# Fitting a nanobody to a Sel1 repeat family protein

An aspartate sits on a helix of this target, a Sel1 repeat family protein from Alphaproteobacteria, in a site that mixes acidic side chains with hydrophobic ones.

Target sequence: MRNRFVVMLLTSAVALSASFAQAATRSNGPIEMAKVEDPASEMKCLEAFVNSEFDFAHSLCLSLAQQGMPDAQLVTGLMYALGEGTEQNSNLAKLWLKEAVRNGSLEAKEALVDLKLAD

Starting nanobody: EVQLVESGGGLVQPGGSLTLSCAASGSVFSILMQAWYRQAPGKKRELVAGINRNGNTSYMDSVKGRFTISRDNAKNSVYLQMNSLRAEDTAVYYCAAFVLTPGGPVFREAYWGQGTLVTVSS

The predicted pose of the binder on its target:
Amino acid sequence: MRNRFVVMLLTSAVALSASFAQAATRSNGPIEMAKVEDPASEMKCLEAFVNSEFDFAHSLCLSLAQQGMPDAQLVTGLMYALGEGTEQNSNLAKLWLKEAVRNGSLEAKEALVDLKLAD
Amino acid sequence: EVQLVESGGGLVQPGGSLTLSCAASGSVFSILMQAWYRQAPGKKRELVAGINRNGNTSYMDSVKGRFTISRDNAKNSVYLQMNSLRAEDTAVYYCAAFVLTPGGPVFREAYWGQGTLVTVSS
Repeated sequence: MRNRFVVMLLTSAVALSASFAQAATRSNGPIEMAKVEDPASEMKCLEAFVNSEFDFAHSLCLSLAQQGMPDAQLVTGLMYALGEGTEQNSNLAKLWLKEAVRNGSLEAKEALVDLKLAD
Repeated sequence: EVQLVESGGGLVQPGGSLTLSCAASGSVFSILMQAWYRQAPGKKRELVAGINRNGNTSYMDSVKGRFTISRDNAKNSVYLQMNSLRAEDTAVYYCAAFVLTPGGPVFREAYWGQGTLVTVSS
């Protein structure tokens, strides 16, 4: 892997908590298996993706993406686009990247353009 | 080009405290996660604490309640507050940043600092 150095200035942004993935308000039916907040699993997903441990990364990141975690959605979309840990699938890549965009991911928006999936 | 520079390591007595700092400099990029790792002699490097860009944190079990990761966006810095230090915490501590590079041929990169030694000894 080529090492490239880019540092983002982290500004104090007003974090808009999009509670779409927070399903703690379930009032009917069986309780879903979704985890509302699982920082340890998300960190493992992101670490595995960056370290190219793709089978583990795809399995874990997909589960978290389905729970609505935006960075997991972004990474899952990238893995589908590139065939990493899964068979390449442009439709699933577009689905997950667009979901990440809806949750505020500028990186997913750039990825859609770069991968020619933006429509 | 990004550089990560750690500071704050040193020799400390058991039960003592240290604060590690990681200052970042260089170009703007998309960070997925910033983290502290450590490596003791003869052991594999292990994730100690992480913070994602939403501010959510995670810790290895043996440091929960003793260590706190935090971030100061105005100073482009990440910190590890280490309290109640034990001999088992002796290691070289590394700051890491895991980033996306969507415009390049590789959509992921990891950056590492040079490390700062923490020695916990009587």

That aspartate is target D71, which, like target E107, formed a salt bridge with R53 of the starting binder. Numbering is sequential along each chain, and CDR1 to CDR3 are the nanobody's binding loops. Every structure and outcome here was computed, and none was measured at the bench. Each step mutated the working design, meaning the best so far, and was compared with it.

## Step 1: Y111E

Binder Y111, in CDR3, had no stable contact with the target. Glutamate in its place was predicted to diminish binding and was dropped. It found no partner either, but the binder shifted and its S30 lost a hydrogen bond to target E107. Extra negative charge may have been unwelcome near an acidic surface.

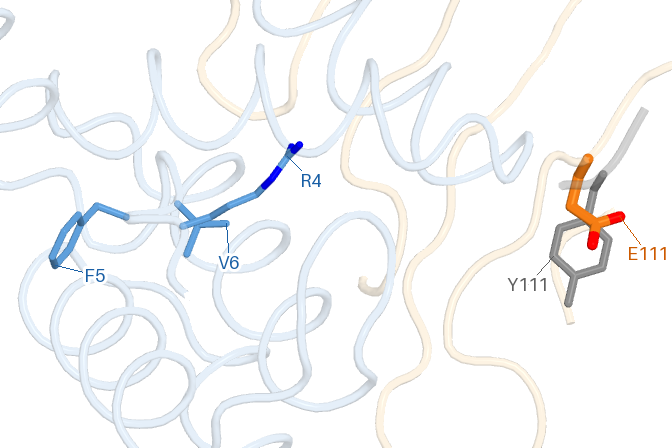
Y111E, with the old side chain in gray, the new one in orange and target R4, F5 and V6 in blue. Dashes in these pictures mark polar contacts in a single prediction; the discussion ignores those that don't recur across predictions.

## Step 2: S27Y

In CDR1, binder S27 also lacked a steady partner. Tyrosine left predicted binding about the same and was not kept. The ring made no lasting contact, although a shift brought binder F107 against target L78 and D114.

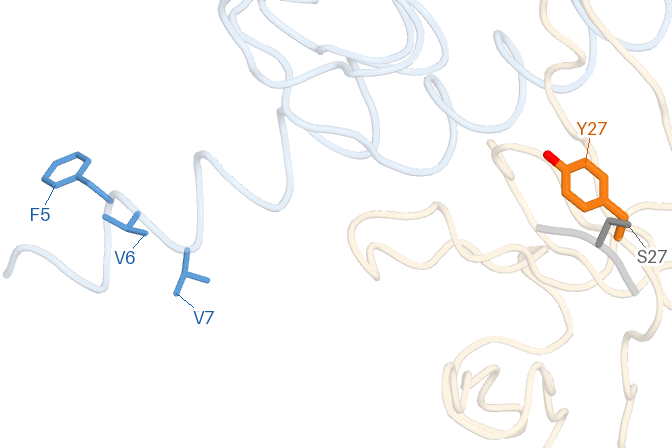
S27Y, shown with target F5, V6 and V7.

## Step 3: L100D/G103L

Within CDR3, binder L100 rested on target L74, L78 and E107, while G103 grazed target D114. The pair was predicted to diminish binding sharply and was discarded. No reliable arrangement of the complex emerged. Placing a charge against two leucines is a plausible cause, but neither mutation was tested alone.

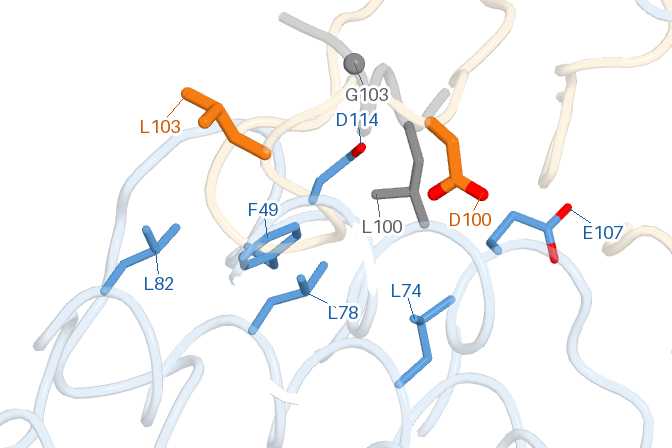
L100D/G103L laid onto the earlier pose, with target L74, L78, E107 and D114.

## Step 4: S30W/M33E

Binder S30 hydrogen-bonded to target E107, and its CDR1 neighbor M33 lay against target M43. Predicted binding diminished greatly, so the working design stood. The variant could not be placed with confidence. Tryptophan may have been too bulky, or glutamate repelled by the target's acids.

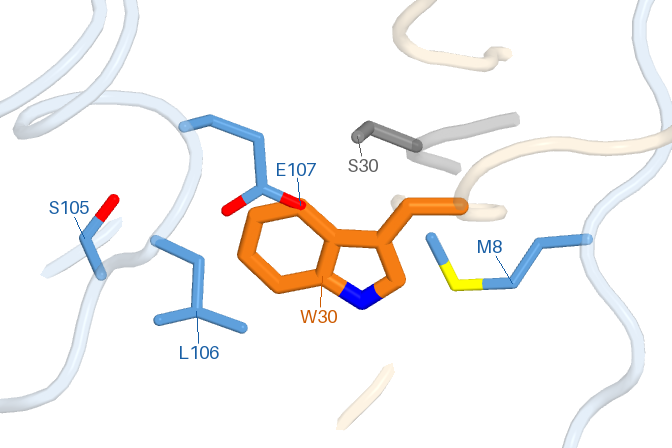
S30W laid onto the earlier pose, near target S105, L106 and E107.

## Step 5: S30M/I31M/F98T/E109S

In the binder's CDR1, S30 bonded to target E107 and I31 had no steady partner. In its CDR3, F98 leaned on target V50, which E109 only brushed. Together the mutations were predicted to diminish binding severely and were rejected. With no dependable pose to inspect, the removal of a hydroxyl and an aromatic ring remains only a possible explanation.

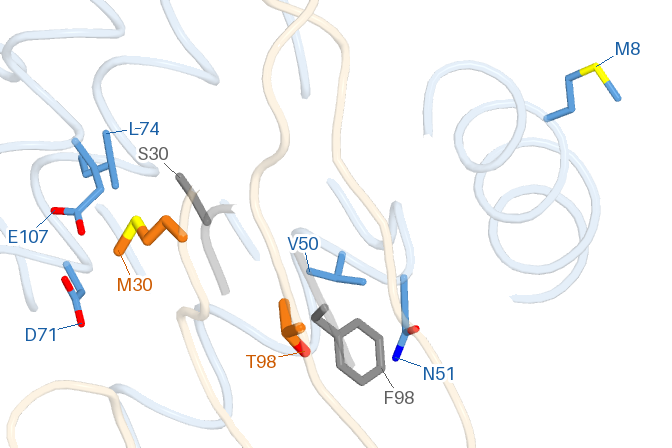
S30M and F98T, with target V50, D71, L74 and E107.

## Step 6: V28Y

Binder V28, in CDR1, made no consistent contact. Predicted binding hardly moved with tyrosine, and valine stayed. The new ring was likewise unengaged, though the pose changed and binder R53 packed against target E107.

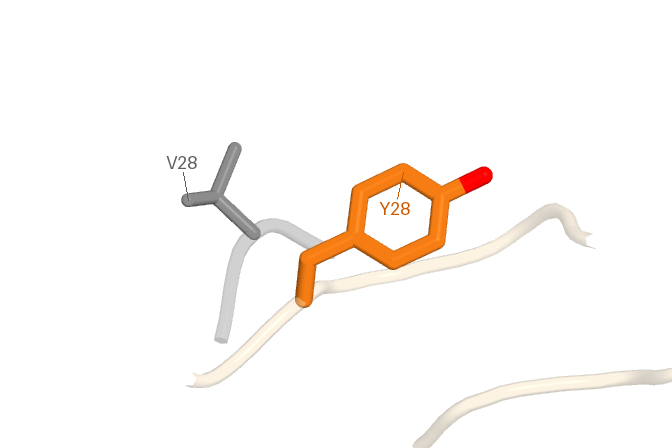
V28Y, with the old binder laid onto the new pose and no target residue close enough to draw.

## Step 7: A110L

Binder A110, in CDR3, just reached target V50. Leucine was predicted to boost binding and entered the working design. It too only skimmed V50, but the binder resettled, its M33 and F98 gaining contact with target L46 as its N52 left target M43. The benefit was probably indirect.

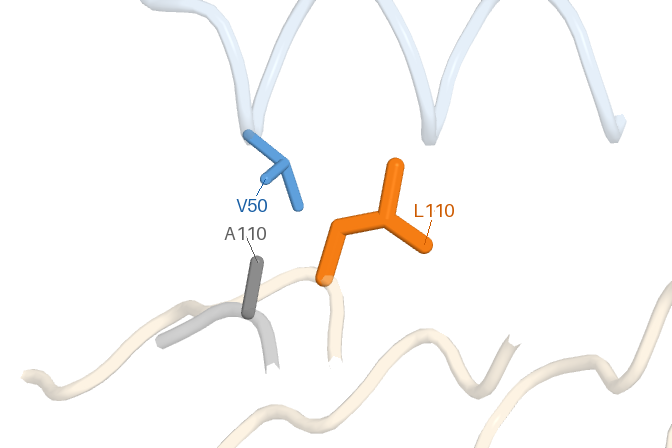
A110L beside target V50.

## Step 8: R53S/G104D

Binder R53, in CDR2, held salt bridges to target D71 and E107, and G104, in CDR3, lightly touched target D114. The combination was predicted to boost binding, and both mutations were carried forward.

S53 hydrogen-bonded to target D71 through both backbone and side chain, while D104 had no stable partner. Binder L32 gained packing against target L74 and E107, and binder M33 against target D71. The smaller serine may have let CDR1 settle closer, though its effect was not isolated.

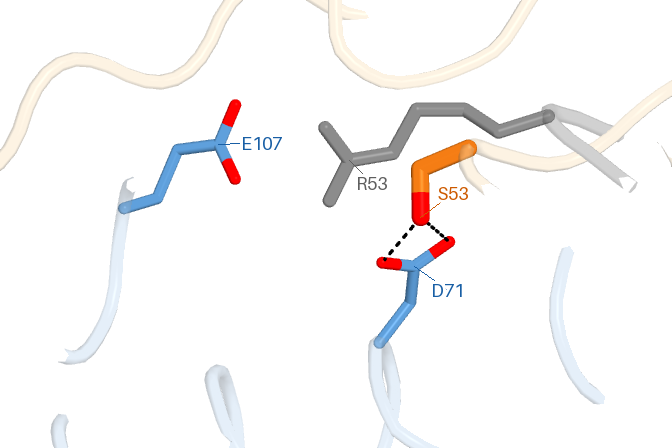
R53S, with target D71 and E107.

## Step 9: N56R/L110I

Both binder residues made only glancing contacts, N56 in CDR2 with target P39, and L110 in CDR3 with target E47 and V50. Changing them was predicted to diminish binding, so neither change was kept.

R56 formed a salt bridge with target E42, and I110 packed against target V50. The binder also moved, gaining hydrogen bonds from CDR2 but losing CDR1 packing on target E42 and D71. Those losses may have outweighed the gains.

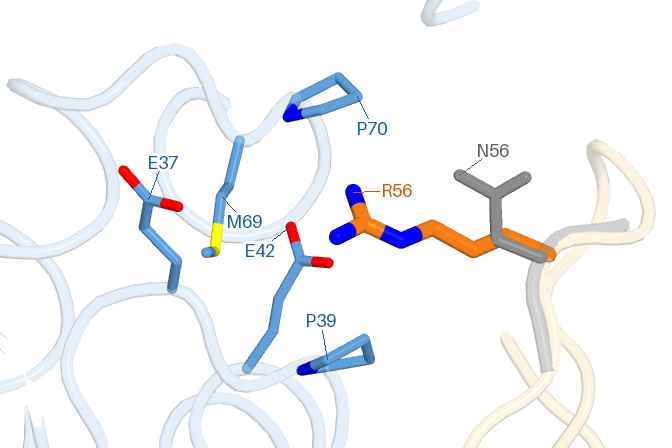
N56R, with the old binder laid onto the new pose, near target P39, E42 and P70.

## Step 10: M33K

Binder M33 lay among target E42, M43, L46 and D71. A boost in binding was predicted for lysine, which joined the working design. K33 bridged both acids while still touching M43. The pose shifted and several contacts were exchanged, with binder S53 now bonding to target E107. Lysine probably suited this spot because its hydrocarbon stem can pack like methionine while its charged tip pairs with carboxylates.

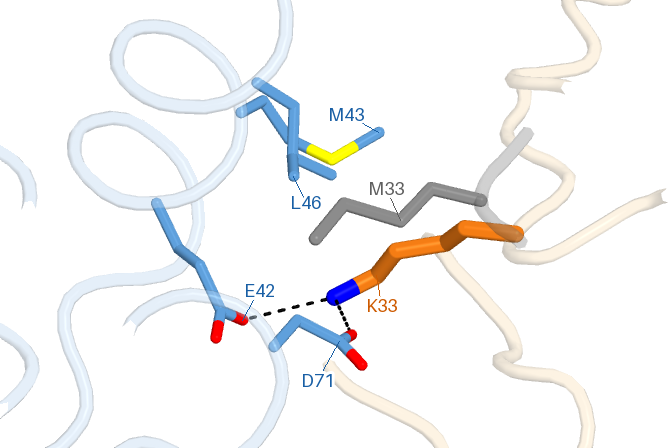
M33K among target E42, M43, L46 and D71.

## Step 11: S53D/G103P

Binder S53 had its hydrogen bond to target E107, and G103 sat at the fringe of target D114 and L115. This pair was predicted to diminish binding steeply and was set aside. P103 packed against target L78, A111, D114 and L115, but D53 put a negative charge beside target E107, and several contacts elsewhere disappeared. Repulsion likely cost more than the added packing returned.

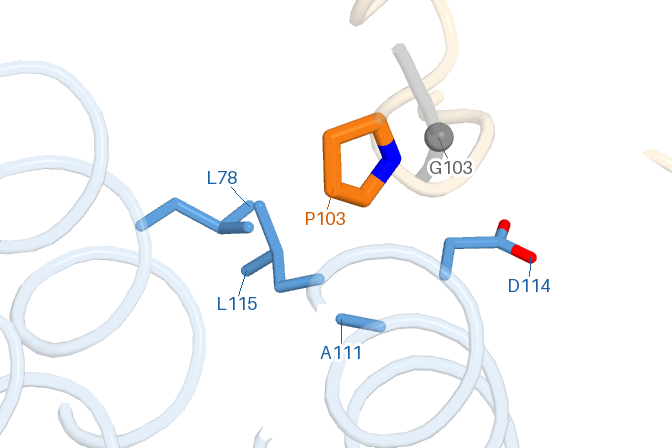
G103P, with target L78, A111, D114 and L115.

## Step 12: D104N

Binder D104 had no regular partner on the target. Its neutral counterpart made no real difference to predicted binding, so aspartate remained. N104 was equally unengaged, suggesting that the charge at this position mattered little.

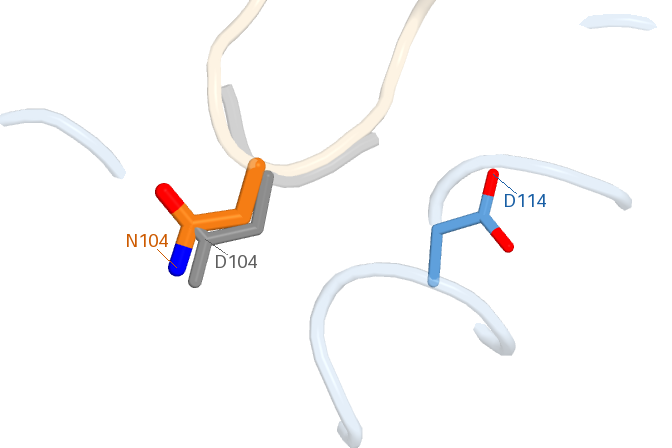
D104N, shown with target D114.

## Step 13: I31V/G103R

Binder I31 grazed target E107, as G103 did target D114 and L115. Predicted binding held level, and the pair was not adopted. V31 remained peripheral, while R103 formed salt bridges with target E110 and D114. Such bridges may earn little at an interface's edge, where water competes for the charges.

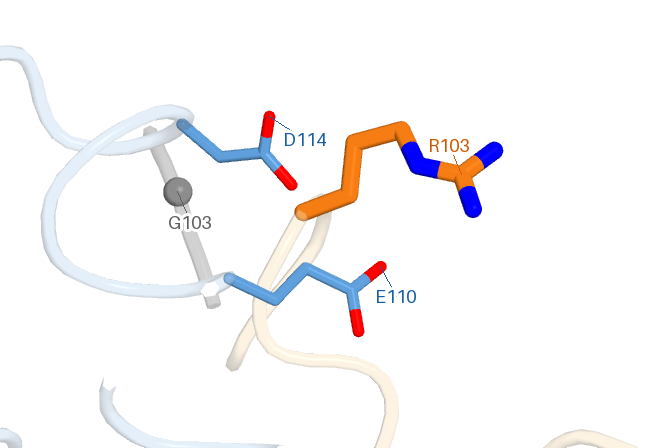
G103R, with target E110 and D114.

## Step 14: S58R/L100I

Binder S58, in CDR2, rested on target P39, and L100 on target L74 and L78. Binding was predicted to stay much the same, leaving the working design unchanged. R58 kept its contact and added a salt bridge to target E37, while I100 moved to target F49 and V50. One hydrophobic contact may simply have replaced another.

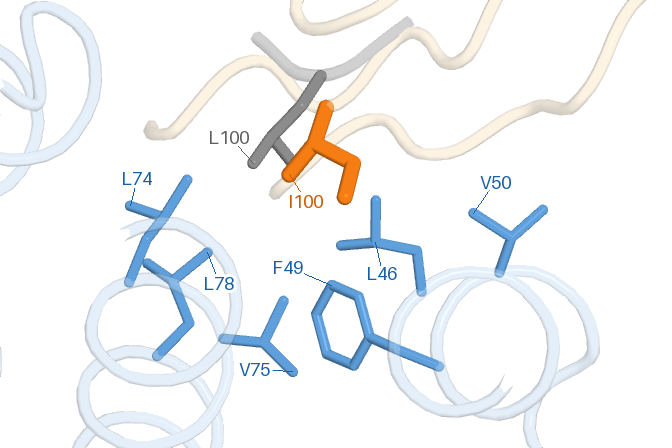
L100I, with target F49, V50, L74 and L78.

## Step 15: N54Y/N56R/L100I/F107H

Binder N54, in CDR2, hydrogen-bonded to the backbone of target G104, and L100 still lay on target L74 and L78. Binder N56 and F107 had no steady contacts. The set was predicted to boost binding, and all four mutations were kept.

Y54 lay against target G104 and S105, R56 bridged target E42 and D71 while touching P70, and I100 met target F49. H107 stayed free, but binder P105 gained contact with target L78 and L82. N56R and L100I had each appeared earlier without a net gain, so context probably mattered, and no single mutation can take the credit.

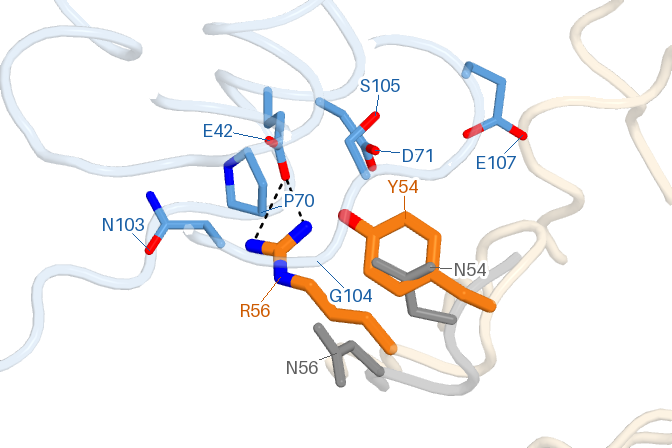
N54Y and N56R, with target E42, P70, D71, G104 and S105.

## Step 16: K33H

Binder K33 paired with target E42 and D71 and lay against M43 and L46. Histidine was predicted to diminish binding, so lysine stayed. H33 preserved the packing and hydrogen-bonded to target D71, but both salt bridges vanished, as did the one from binder R56 to D71. Histidine is shorter and mostly neutral, which suggests that this position needed reach and charge.

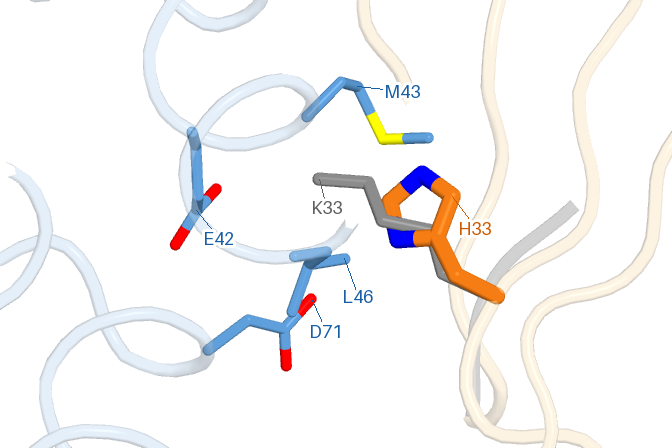
K33H among target E42, M43, L46 and D71.

## Step 17: N52D/S53N/G103H/R108H

Binder N52 and S53 hydrogen-bonded to target D71 and E107, respectively, and G103 skimmed target D114 and L115. Binder R108, in CDR3, engaged target F49, V50 and S52 and formed a salt bridge with E84. Predicted binding diminished markedly, and the set was discarded.

D52 faced the like charge of target D71, and N53 scarcely reached target E107. H108 still packed but lacked arginine's polar contacts. A new hydrogen bond from H103 to target D114 apparently could not compensate.

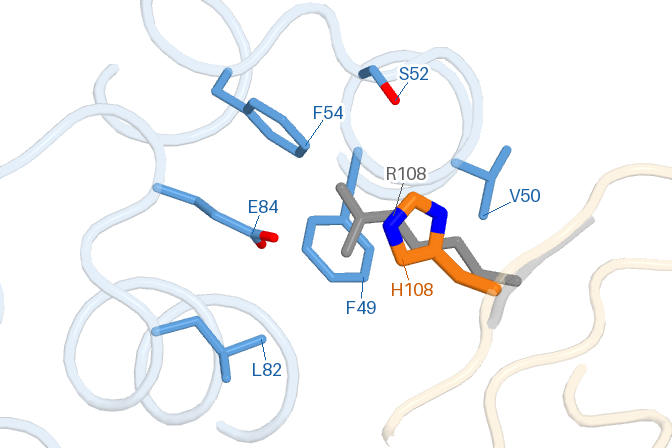
R108H, with target F49, V50, S52, F54 and E84.

## Step 18: F98N/P102V

In CDR3, binder F98 covered target M43, L46 and E47, and P102 sat against target E107, E110 and A111. These mutations were predicted to diminish binding greatly and were not kept. N98 retained only target L46, V102 touched target L78 and A111, and binder P105 lost its packing. Losing the aromatic surface, the proline's rigidity or both may have been responsible.

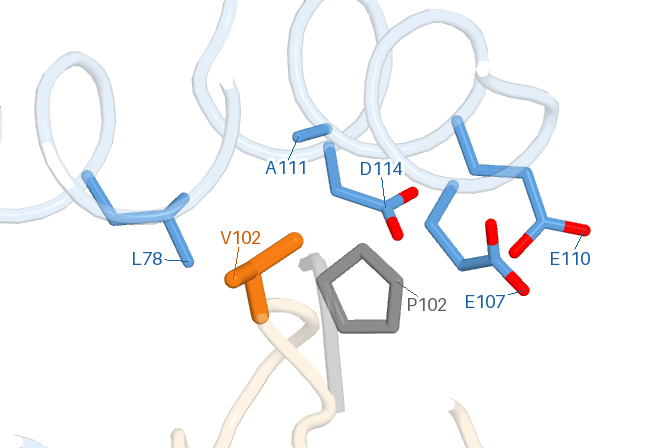
P102V, with target L78, E107, E110 and A111.

## What this target wants from a binder

The best design overall came from step 15 and carried M33K/R53S/N54Y/N56R/L100I/G104D/F107H/A110L. It was predicted to bind far better than the starting nanobody, with a confidently modelled interface.

Final sequence: EVQLVESGGGLVQPGGSLTLSCAASGSVFSILKQAWYRQAPGKKRELVAGINSYGRTSYMDSVKGRFTISRDNAKNSVYLQMNSLRAEDTAVYYCAAFVITPGDPVHRELYWGQGTLVTVSS

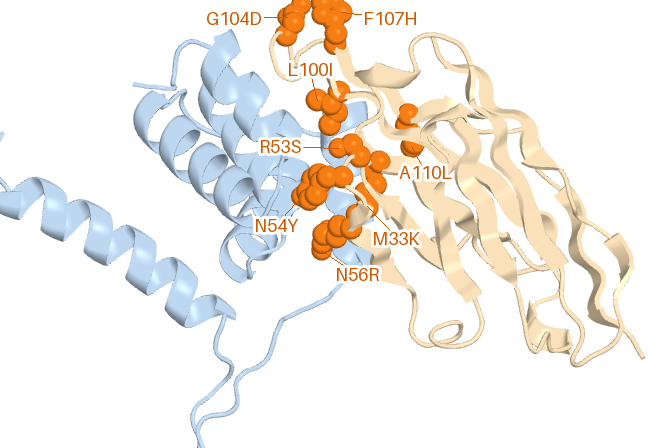
The whole final complex, with the target in pale blue, the binder in pale orange and side chains that differ from the start as orange spheres.

The predictions favor long, positive side chains facing target E42 and D71. Lysine at binder position 33 has the clearest support, while arginine at 56 was favored only in one combination. Nearby they favor small, neutral hydrogen-bonding residues, with binder N52 meeting target D71 and binder S53 meeting target E107.

Around these polar contacts, the favored design supplies nonpolar surface. Binder F98 covers target M43 and L46, binder L32, Y54, I100, P102 and P105 add packing, and leucine at 110 seems to help indirectly. Binder R108 combines both kinds of chemistry, lying along target F49 and V50 while reaching E84.

The predictions argue against acids at binder positions 33, 52, 53 and 100, and against small polar replacements for F98, although all of these were tried alongside other mutations. They also give little reason to chase outlying salt bridges, since variants that reached target E37, or E110 and D114, left predicted binding about where it was.